Client: My target is an RNA-binding protein from Pseudomonadota, possibly just one domain of it: MQDHRHDILEAAFPGESGRFFLSMRIGGTPDLADYGAALILDGTKTATSSPFSDYPDGRIPFAGALSVLLDGRERPVGIVETTGVETVRFRDVTEAMARAYGEGERTLAWWRREIGAWYRDKADHEGWRFSEHDAILWEWINVARRLQPGGATP

My starting design is this 69-residue minibinder: MRIDADIDEEVAKRLLEIFREHLEEVERNGIVDFPDFELVRVRSKGKTRYYIVFTKDGKTQEVGRIIEE

Structure prediction before any mutation:
Amino acid sequence: MQDHRHDILEAAFPGESGRFFLSMRIGGTPDLADYGAALILDGTKTATSSPFSDYPDGRIPFAGALSVLLDGRERPVGIVETTGVETVRFRDVTEAMARAYGEGERTLAWWRREIGAWYRDKADHEGWRFSEHDAILWEWINVARRLQPGGATP
Amino acid sequence: MRIDADIDEEVAKRLLEIFREHLEEVERNGIVDFPDFELVRVRSKGKTRYYIVFTKDGKTQEVGRIIEE
Repeated sequence: MQDHRHDILEAAFPGESGRFFLSMRIGGTPDLADYGAALILDGTKTATSSPFSDYPDGRIPFAGALSVLLDGRERPVGIVETTGVETVRFRDVTEAMARAYGEGERTLAWWRREIGAWYRDKADHEGWRFSEHDAILWEWINVARRLQPGGATP
Repeated sequence: MRIDADIDEEVAKRLLEIFREHLEEVERNGIVDFPDFELVRVRSKGKTRYYIVFTKDGKTQEVGRIIEE
């Protein structure tokens, strides 16, 4: 159960449990999670994406949702607000979206190459096939709080 | 079939009729757009799942999974 993350959210946003989505960990490896968290916390990364297969019951993040941002050691380092959600094909991601994604060179070419490789690798490990025509979930995000490692409010 | 979402029964019946009418397009294209919703096909671990994604002003509001009875 995710009681620790719920407690962090409740302490920071008392009485707003309807907004709690619980946690966000970028990239799926410790190094990518550290990299993604740093980019989110410094304001560089204002969007992220995930395959629909991460949400088999259709319970996706929503505008206004609050999630605990985890680093590569799964320590809470911030709270992120989802400010908007879109369903788009991978191939239809735009240059402005890639810039907001904030990773690497922040170009569409980099995004298609490197994030495409990430989706293909994830699909291979999880037993599905990735296509550039696949629907992905696009989240627009902001930092709502910064936390000391371990979830303490500064 | 049913839609796993908090929606009116008559709305659900109509959406399922639209889904059946557009199934081939959803299979081919992955997403089929309508003014207030999208039909989405997802393949995962040898299974195909279908969703109705409810939208307002181009933003996703809620997702309902289409479940076979």

Which part of the target are we considering?

Consultant: The site includes strand residues Gly84 to Arg89, Ala135 and Trp140, helical Phe52, Ser53 and Glu126, and loop residues such as Pro56, Gly58, Ile60, Gly127 and Asp134. Every structure and binding effect here is computed rather than measured. Each mutation is made in the binder and judged against the template, meaning the best design so far.

Client: Take Val63→Leu, in strand 5. Does it enhance binding?

Consultant: The starting design has no reliable placement on the target, so none of its residues, Val63 included, has known contacts. With leucine, predicted binding is diminished. The placement stays uncertain, leaving no contacts to explain why.

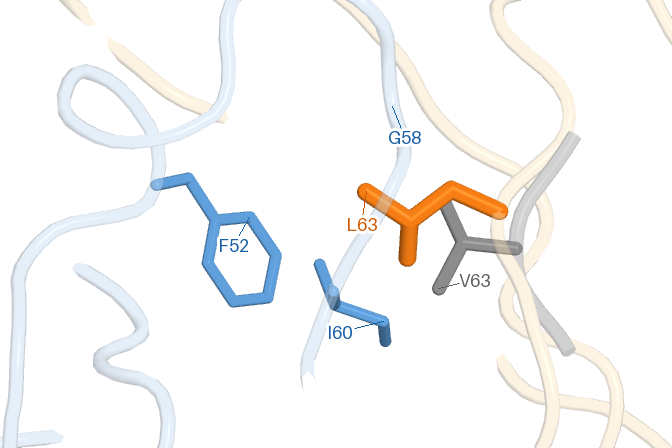
Val63→Leu near the target's Phe52, Gly58 and Ile60, with the old side chain gray, the new one orange and target residues blue. These views use one predicted model apiece and draw its polar contacts as dashes; the discussion ignores those that don't recur across predictions.

Client: Gly46 sits in a loop, with no known partner. Does the Gly46→Gln variant lose affinity?

Consultant: Yes, predicted affinity is lost, and the binder remains unplaced. Glycine permits turns that other residues find difficult, which may matter here.

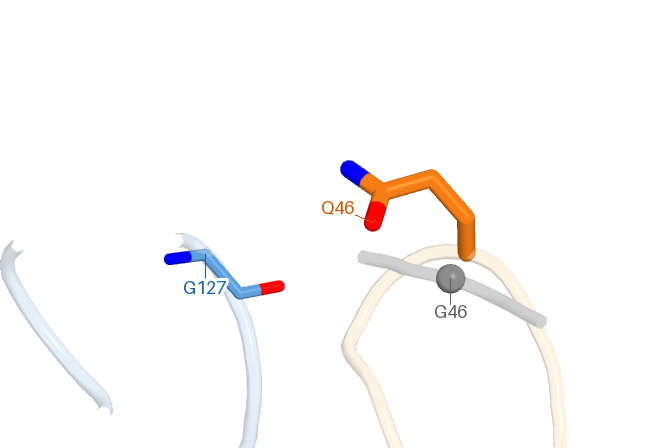
Gly46→Gln near the target's Gly127.

Client: Is binding diminished with Asn29→Trp, at an equally undefined position in helix 1?

Consultant: No, it is predicted to be about the same. Tryptophan grazes the target's Arg89, apparently too lightly to help. The template stays.

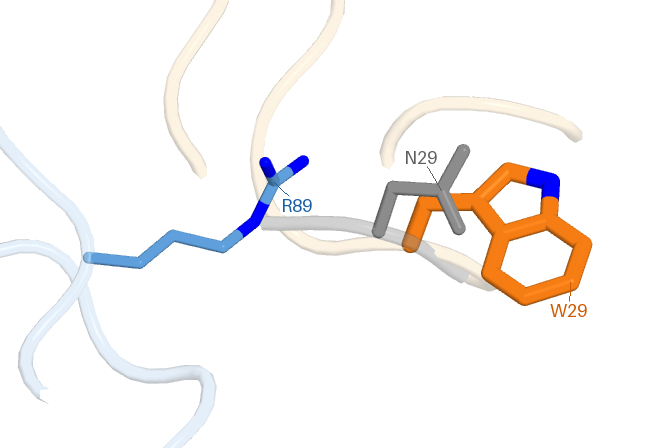
Asn29→Trp beside the target's Arg89.

Client: Do Tyr51→Phe and Val53→Lys together disrupt association? Both are in strand 4, without established contacts.

Consultant: Yes, modelled association is weaker, with no trustworthy pose. One removes a hydroxyl and the other puts charge at a hydrophobic position; either could be responsible.

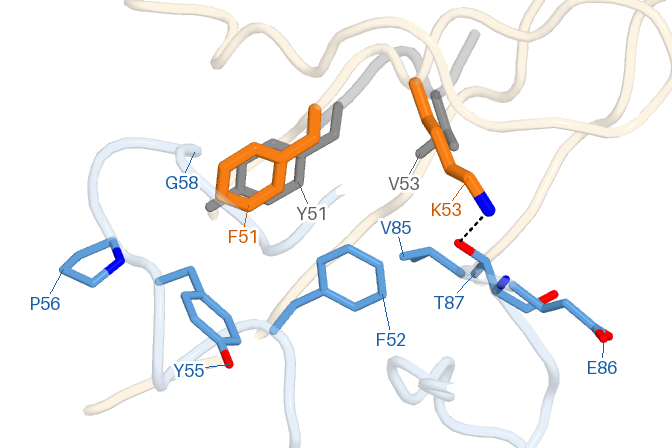
Tyr51→Phe and Val53→Lys near the target's Phe52, Pro56 and Thr87.

Client: How does Asn29→Asp with Ile31→Asp, in strand 2, affect recognition? Neither original has a known partner.

Consultant: Predicted recognition suffers. The binder still finds no definite position, and I cannot separate the effects of the two acids.

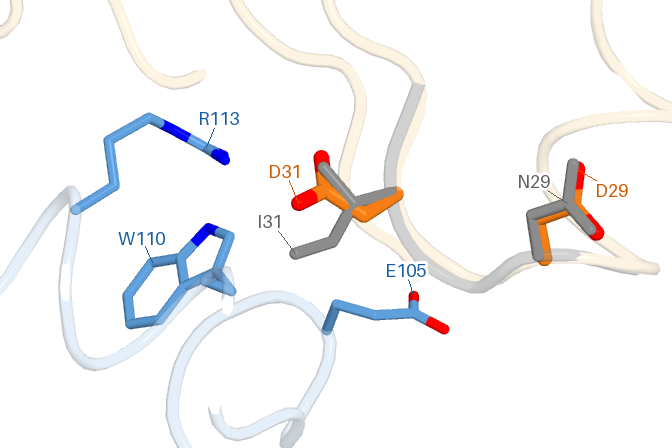
Asn29→Asp and Ile31→Asp near the target's Glu105, Trp110 and Arg113, with the old binder laid onto the new pose.

Client: Thr60, in strand 5, also lacks defined contacts. Is binding enhanced by Thr60→Val?

Consultant: Yes, predicted binding is enhanced, and this becomes the template. The binder now has a credible pose, with Val60 making a backbone-to-backbone hydrogen bond to the target's Val85 and packing against Val85 and Glu86. Valine keeps threonine's strand-friendly branched shape but trades a hydroxyl for a methyl, which probably makes it easier to bury where the strands meet.

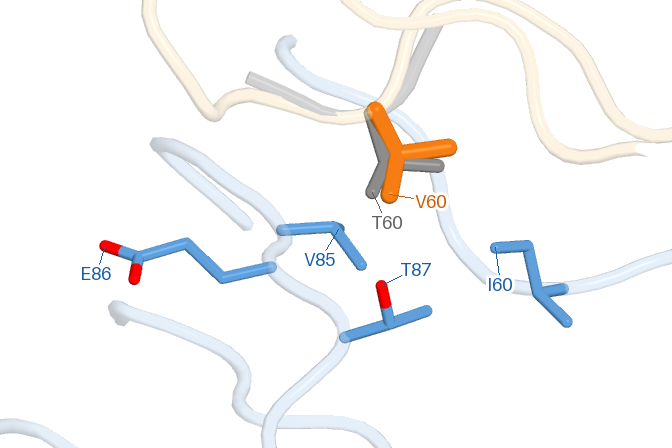
Thr60→Val beside the target's Ile60, Val85, Glu86 and Thr87.

Client: In strand 3, Glu38 now hydrogen-bonds to the target's Thr87, and Arg41 forms a salt bridge with its Asp134. Is affinity lost with Glu38→Asp plus Arg41→Glu?

Consultant: Yes, predicted affinity falls sharply, and the pose becomes unreliable. Aspartate may be too short to reach, and Glu41 could repel the target's Asp134, though neither mutation is tested alone.

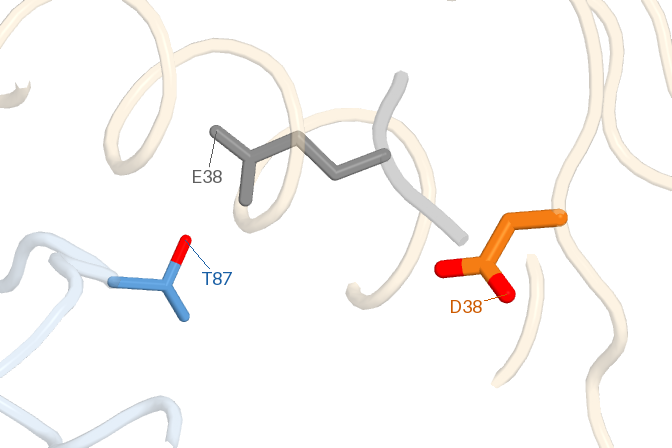
Glu38→Asp near the target's Thr87, with the variant laid onto the earlier design's pose.

Client: Ile31 packs against the target's Arg89 and Ala135, and its backbone hydrogen-bonds to Arg89. Is binding diminished with Ile31→Leu?

Consultant: No, it is essentially undiminished in the prediction, but the binder shifts. Leu31 has no lasting contact, Tyr51 leaves the target's Pro56, and Val53 leaves its Thr87. Instead, Val40 meets the target's Ala135, and Arg43 packs and pairs backbones with its Arg129. These exchanges seem to cancel, and the template keeps isoleucine.

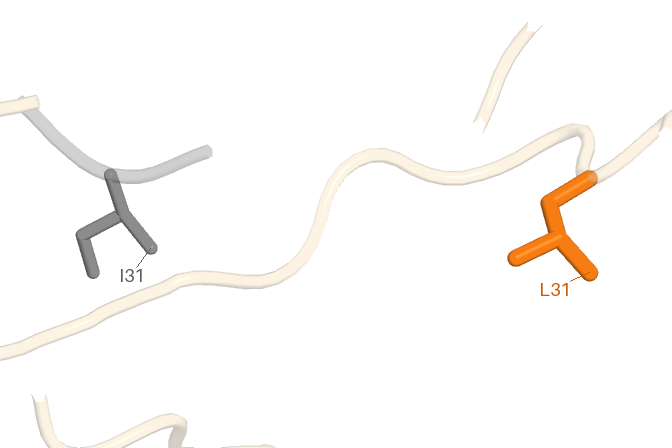
Ile31→Leu, with the old binder laid onto the new pose and no target residue close enough to draw.

Client: Does Ile31→Val, at that same contact with the target's Arg89 and Ala135, disrupt association?

Consultant: Yes, modelled association is severely disrupted, and no clear pose survives. Valine is just one carbon smaller, so the position seems sensitive to bulk, which leucine preserves.

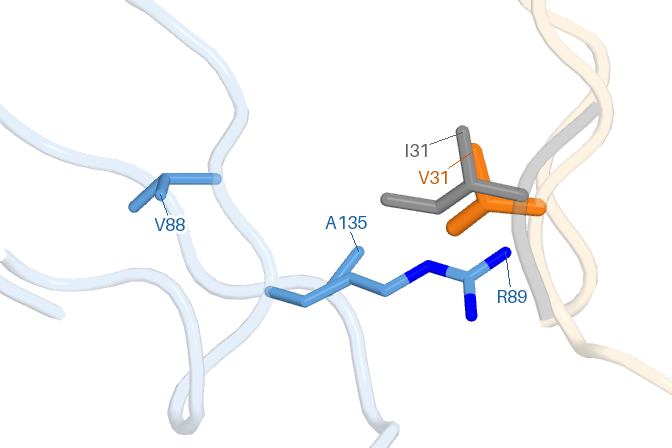
Ile31→Val near the target's Val88, Arg89 and Ala135.

Client: Lys45, in a loop, rests against the target's Glu126. What does Lys45→Thr do to recognition?

Consultant: Recognition is predicted to suffer, and the placement becomes doubtful. Threonine probably lacks the reach, and it also removes a positive charge near an acid.

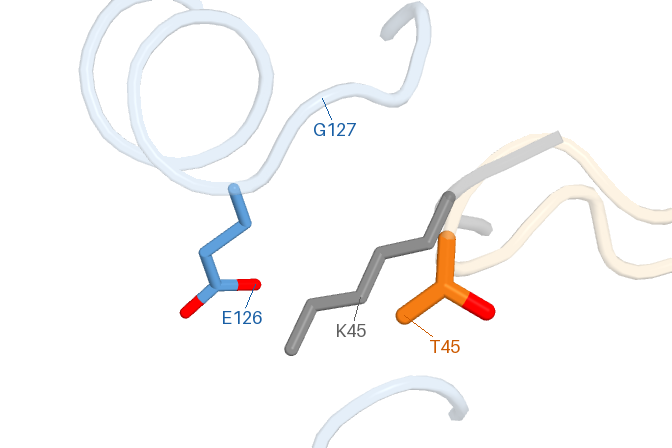
Lys45→Thr near the target's Glu126 and Gly127.

Client: Asp33, in strand 2, has no consistent target contact. Does Asp33→Ile enhance binding?

Consultant: No, computed binding is diminished, and the pose is no longer dependable. The contacts do not explain this one.

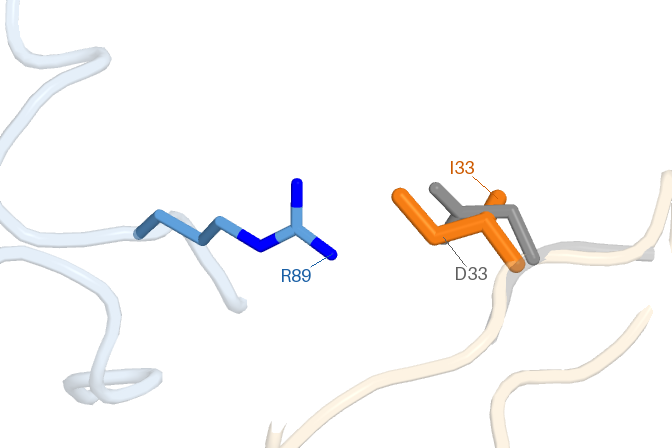
Asp33→Ile near the target's Arg89.

Client: The binder's Gly58, in a loop, only brushes the target's Glu86. Does the Gly58→Glu variant lose affinity?

Consultant: Yes, predicted affinity drops, and the binder has no settled position. The new acid may repel that glutamate, or the loop may need glycine's flexibility.

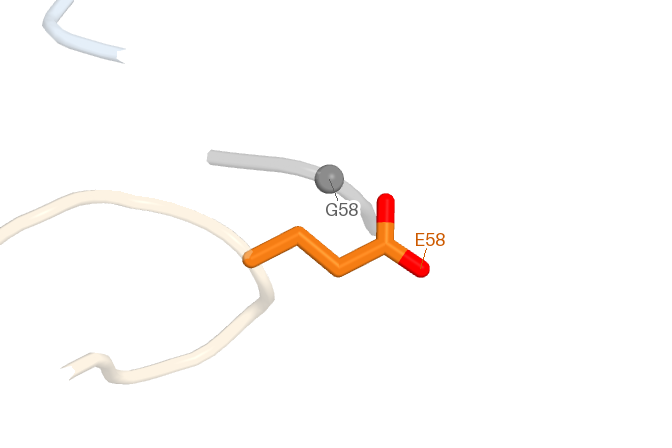
The binder's Gly58→Glu, with no target residue close enough to draw.

Client: Back to Ile31, against the target's Arg89 and Ala135. Is binding diminished with Ile31→Thr?

Consultant: Yes, greatly diminished in the prediction, with no reliable pose. Threonine is smaller and polar. Since valine fares similarly, lost bulk may be explanation enough.

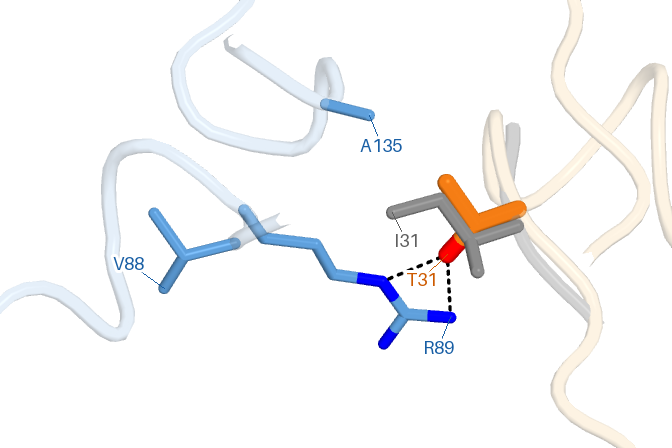
Ile31→Thr near the target's Val88, Arg89 and Ala135.

Client: Asn29 now lightly touches the target's Arg89 and His133. Does Asn29→Glu disrupt association?

Consultant: No, predicted association is strongly promoted, making this the template. Glu29 forms a backbone hydrogen bond to the target's Arg89, while Val40 gains packing on its Thr87 and Lys45 on its Gly127. Glu38 and Val53 lose their bond and packing, respectively, with the target's Thr87, and Tyr51 stops packing on its Pro56. A backbone bond does not require glutamate, so I infer that a long acid near the arginine helps seat the binder.

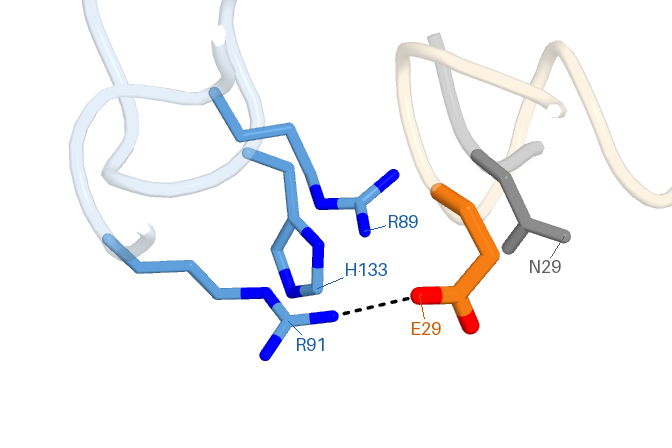
Asn29→Glu near the target's Arg89, Arg91 and His133.

Client: In strand 4, Arg49 packs on the target's Pro56. Tyr51 lies against its Phe52 and Gly58 and hydrogen-bonds to the Pro56 backbone. How does Arg49→Lys with Tyr51→Glu affect recognition?

Consultant: Predicted recognition suffers badly. Lys49 holds no steady contact, and Glu51 only skims the target's Phe52. Val40, Val42 and Lys45 lose packing too. New polar links from Glu38, Arg43 and Gly46 to the target's Thr87, Asp134 and Gly127, respectively, do not compensate. Losing the aromatic ring is a plausible cause, but the lysine may contribute.

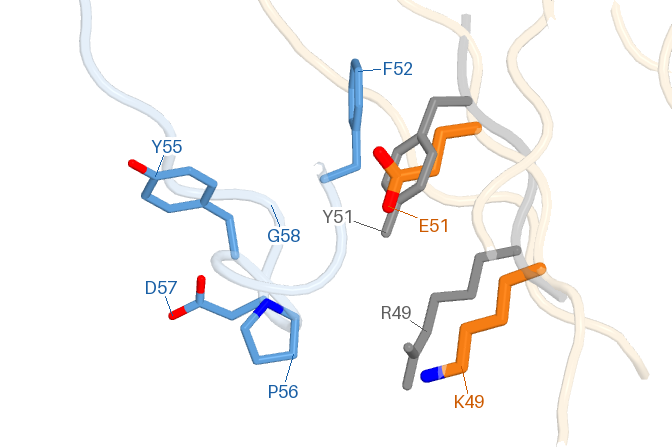
Arg49→Lys and Tyr51→Glu near the target's Phe52, Pro56 and Gly58.

Client: Glu38 now scarcely reaches the target's Thr87, while Lys59, in strand 5, packs and forms a salt bridge with its Glu86. Is binding enhanced by Glu38→Gln plus Lys59→Met?

Consultant: Yes, modelled binding is enhanced, and both enter the template. Gln38 hydrogen-bonds to the target's Thr87 backbone, and Met59 packs against its Gly84, Glu86 and Trp140. Glu29 gains a salt bridge with the target's Arg89, while Ile31 loses its backbone bond there. Glutamine's amide can donate a hydrogen bond, and methionine's wider packing may outweigh the lost charge pair, but the credit cannot be divided.

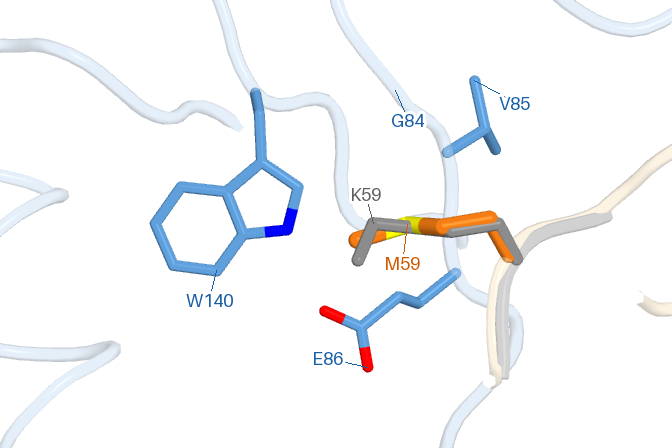
Lys59→Met near the target's Gly84, Val85, Glu86 and Trp140.

Client: Glu29 has its salt bridge and backbone bond with the target's Arg89, and Val60 pairs with its Val85 and packs on Val85 and Glu86. Is affinity lost with Glu29→His plus Val60→Arg?

Consultant: Yes, the predicted loss is large. His29 keeps the backbone bond but not the salt bridge, and Arg60 gives up the strand pairing to lie against the target's Phe62. Ile31 regains its backbone bond, but Val40, Lys45 and Arg49 lose packing. Arginine probably fits poorly between the strands, though histidine may share the blame.

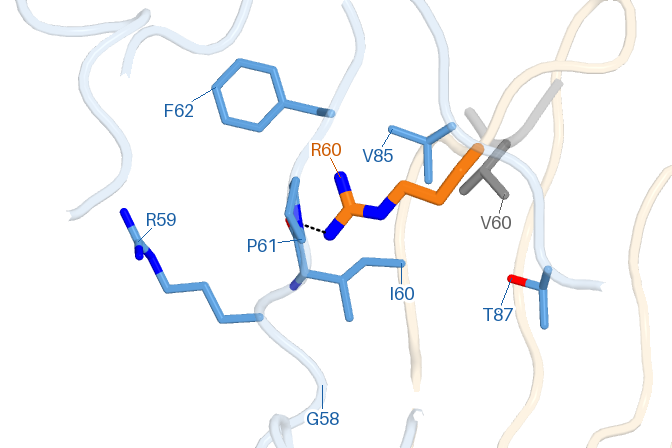
Val60→Arg near the target's Ile60, Phe62, Val85 and Thr87.

Client: Which design comes out best overall?

Consultant: The one carrying Asn29→Glu, Glu38→Gln, Lys59→Met and Thr60→Val. It is predicted to bind far better than the start, with a confidently modelled interface: MRIDADIDEEVAKRLLEIFREHLEEVEREGIVDFPDFQLVRVRSKGKTRYYIVFTKDGMVQEVGRIIEE

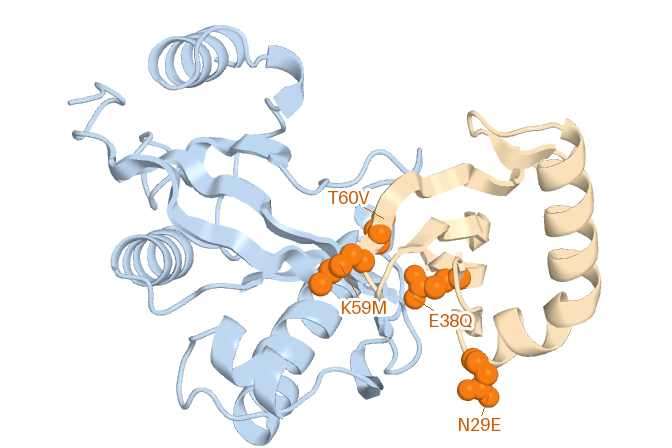
The final complex, with the target pale blue, the binder pale orange and side chains that differ from the start as orange spheres.

Client: So what does this target want from a binder?

Consultant: The predictions favor a binder that grips the target's strand from Gly84 to Arg89. That means a compact hydrophobic valine at binder position 60, pairing with the target's Val85, and a long acid at 29, facing its Arg89. Position 31 appears to need a full-sized hydrophobic side chain, with isoleucine covering the target's Thr87 to Arg89 and Ala135. Methionine at 59 and glutamine at 38 are favored as a pair.

Alongside, the binder's Val40, Val42, Tyr51 and Val53 cover the target's Phe52, Arg49 and Tyr51 meet its Pro56, and Val63 packs on its Gly58 and Ile60. The binder's Arg41 pairs with the target's Asp134, and Lys45 reaches its Gly127.

In the binder, the predictions argue against shrinking Ile31 or Lys45, and against replacing Gly46, Gly58, Asp33 or Val63 in the ways tried. They also disfavor acids at 41 and 51 and arginine at 60, though that evidence comes only from paired mutations.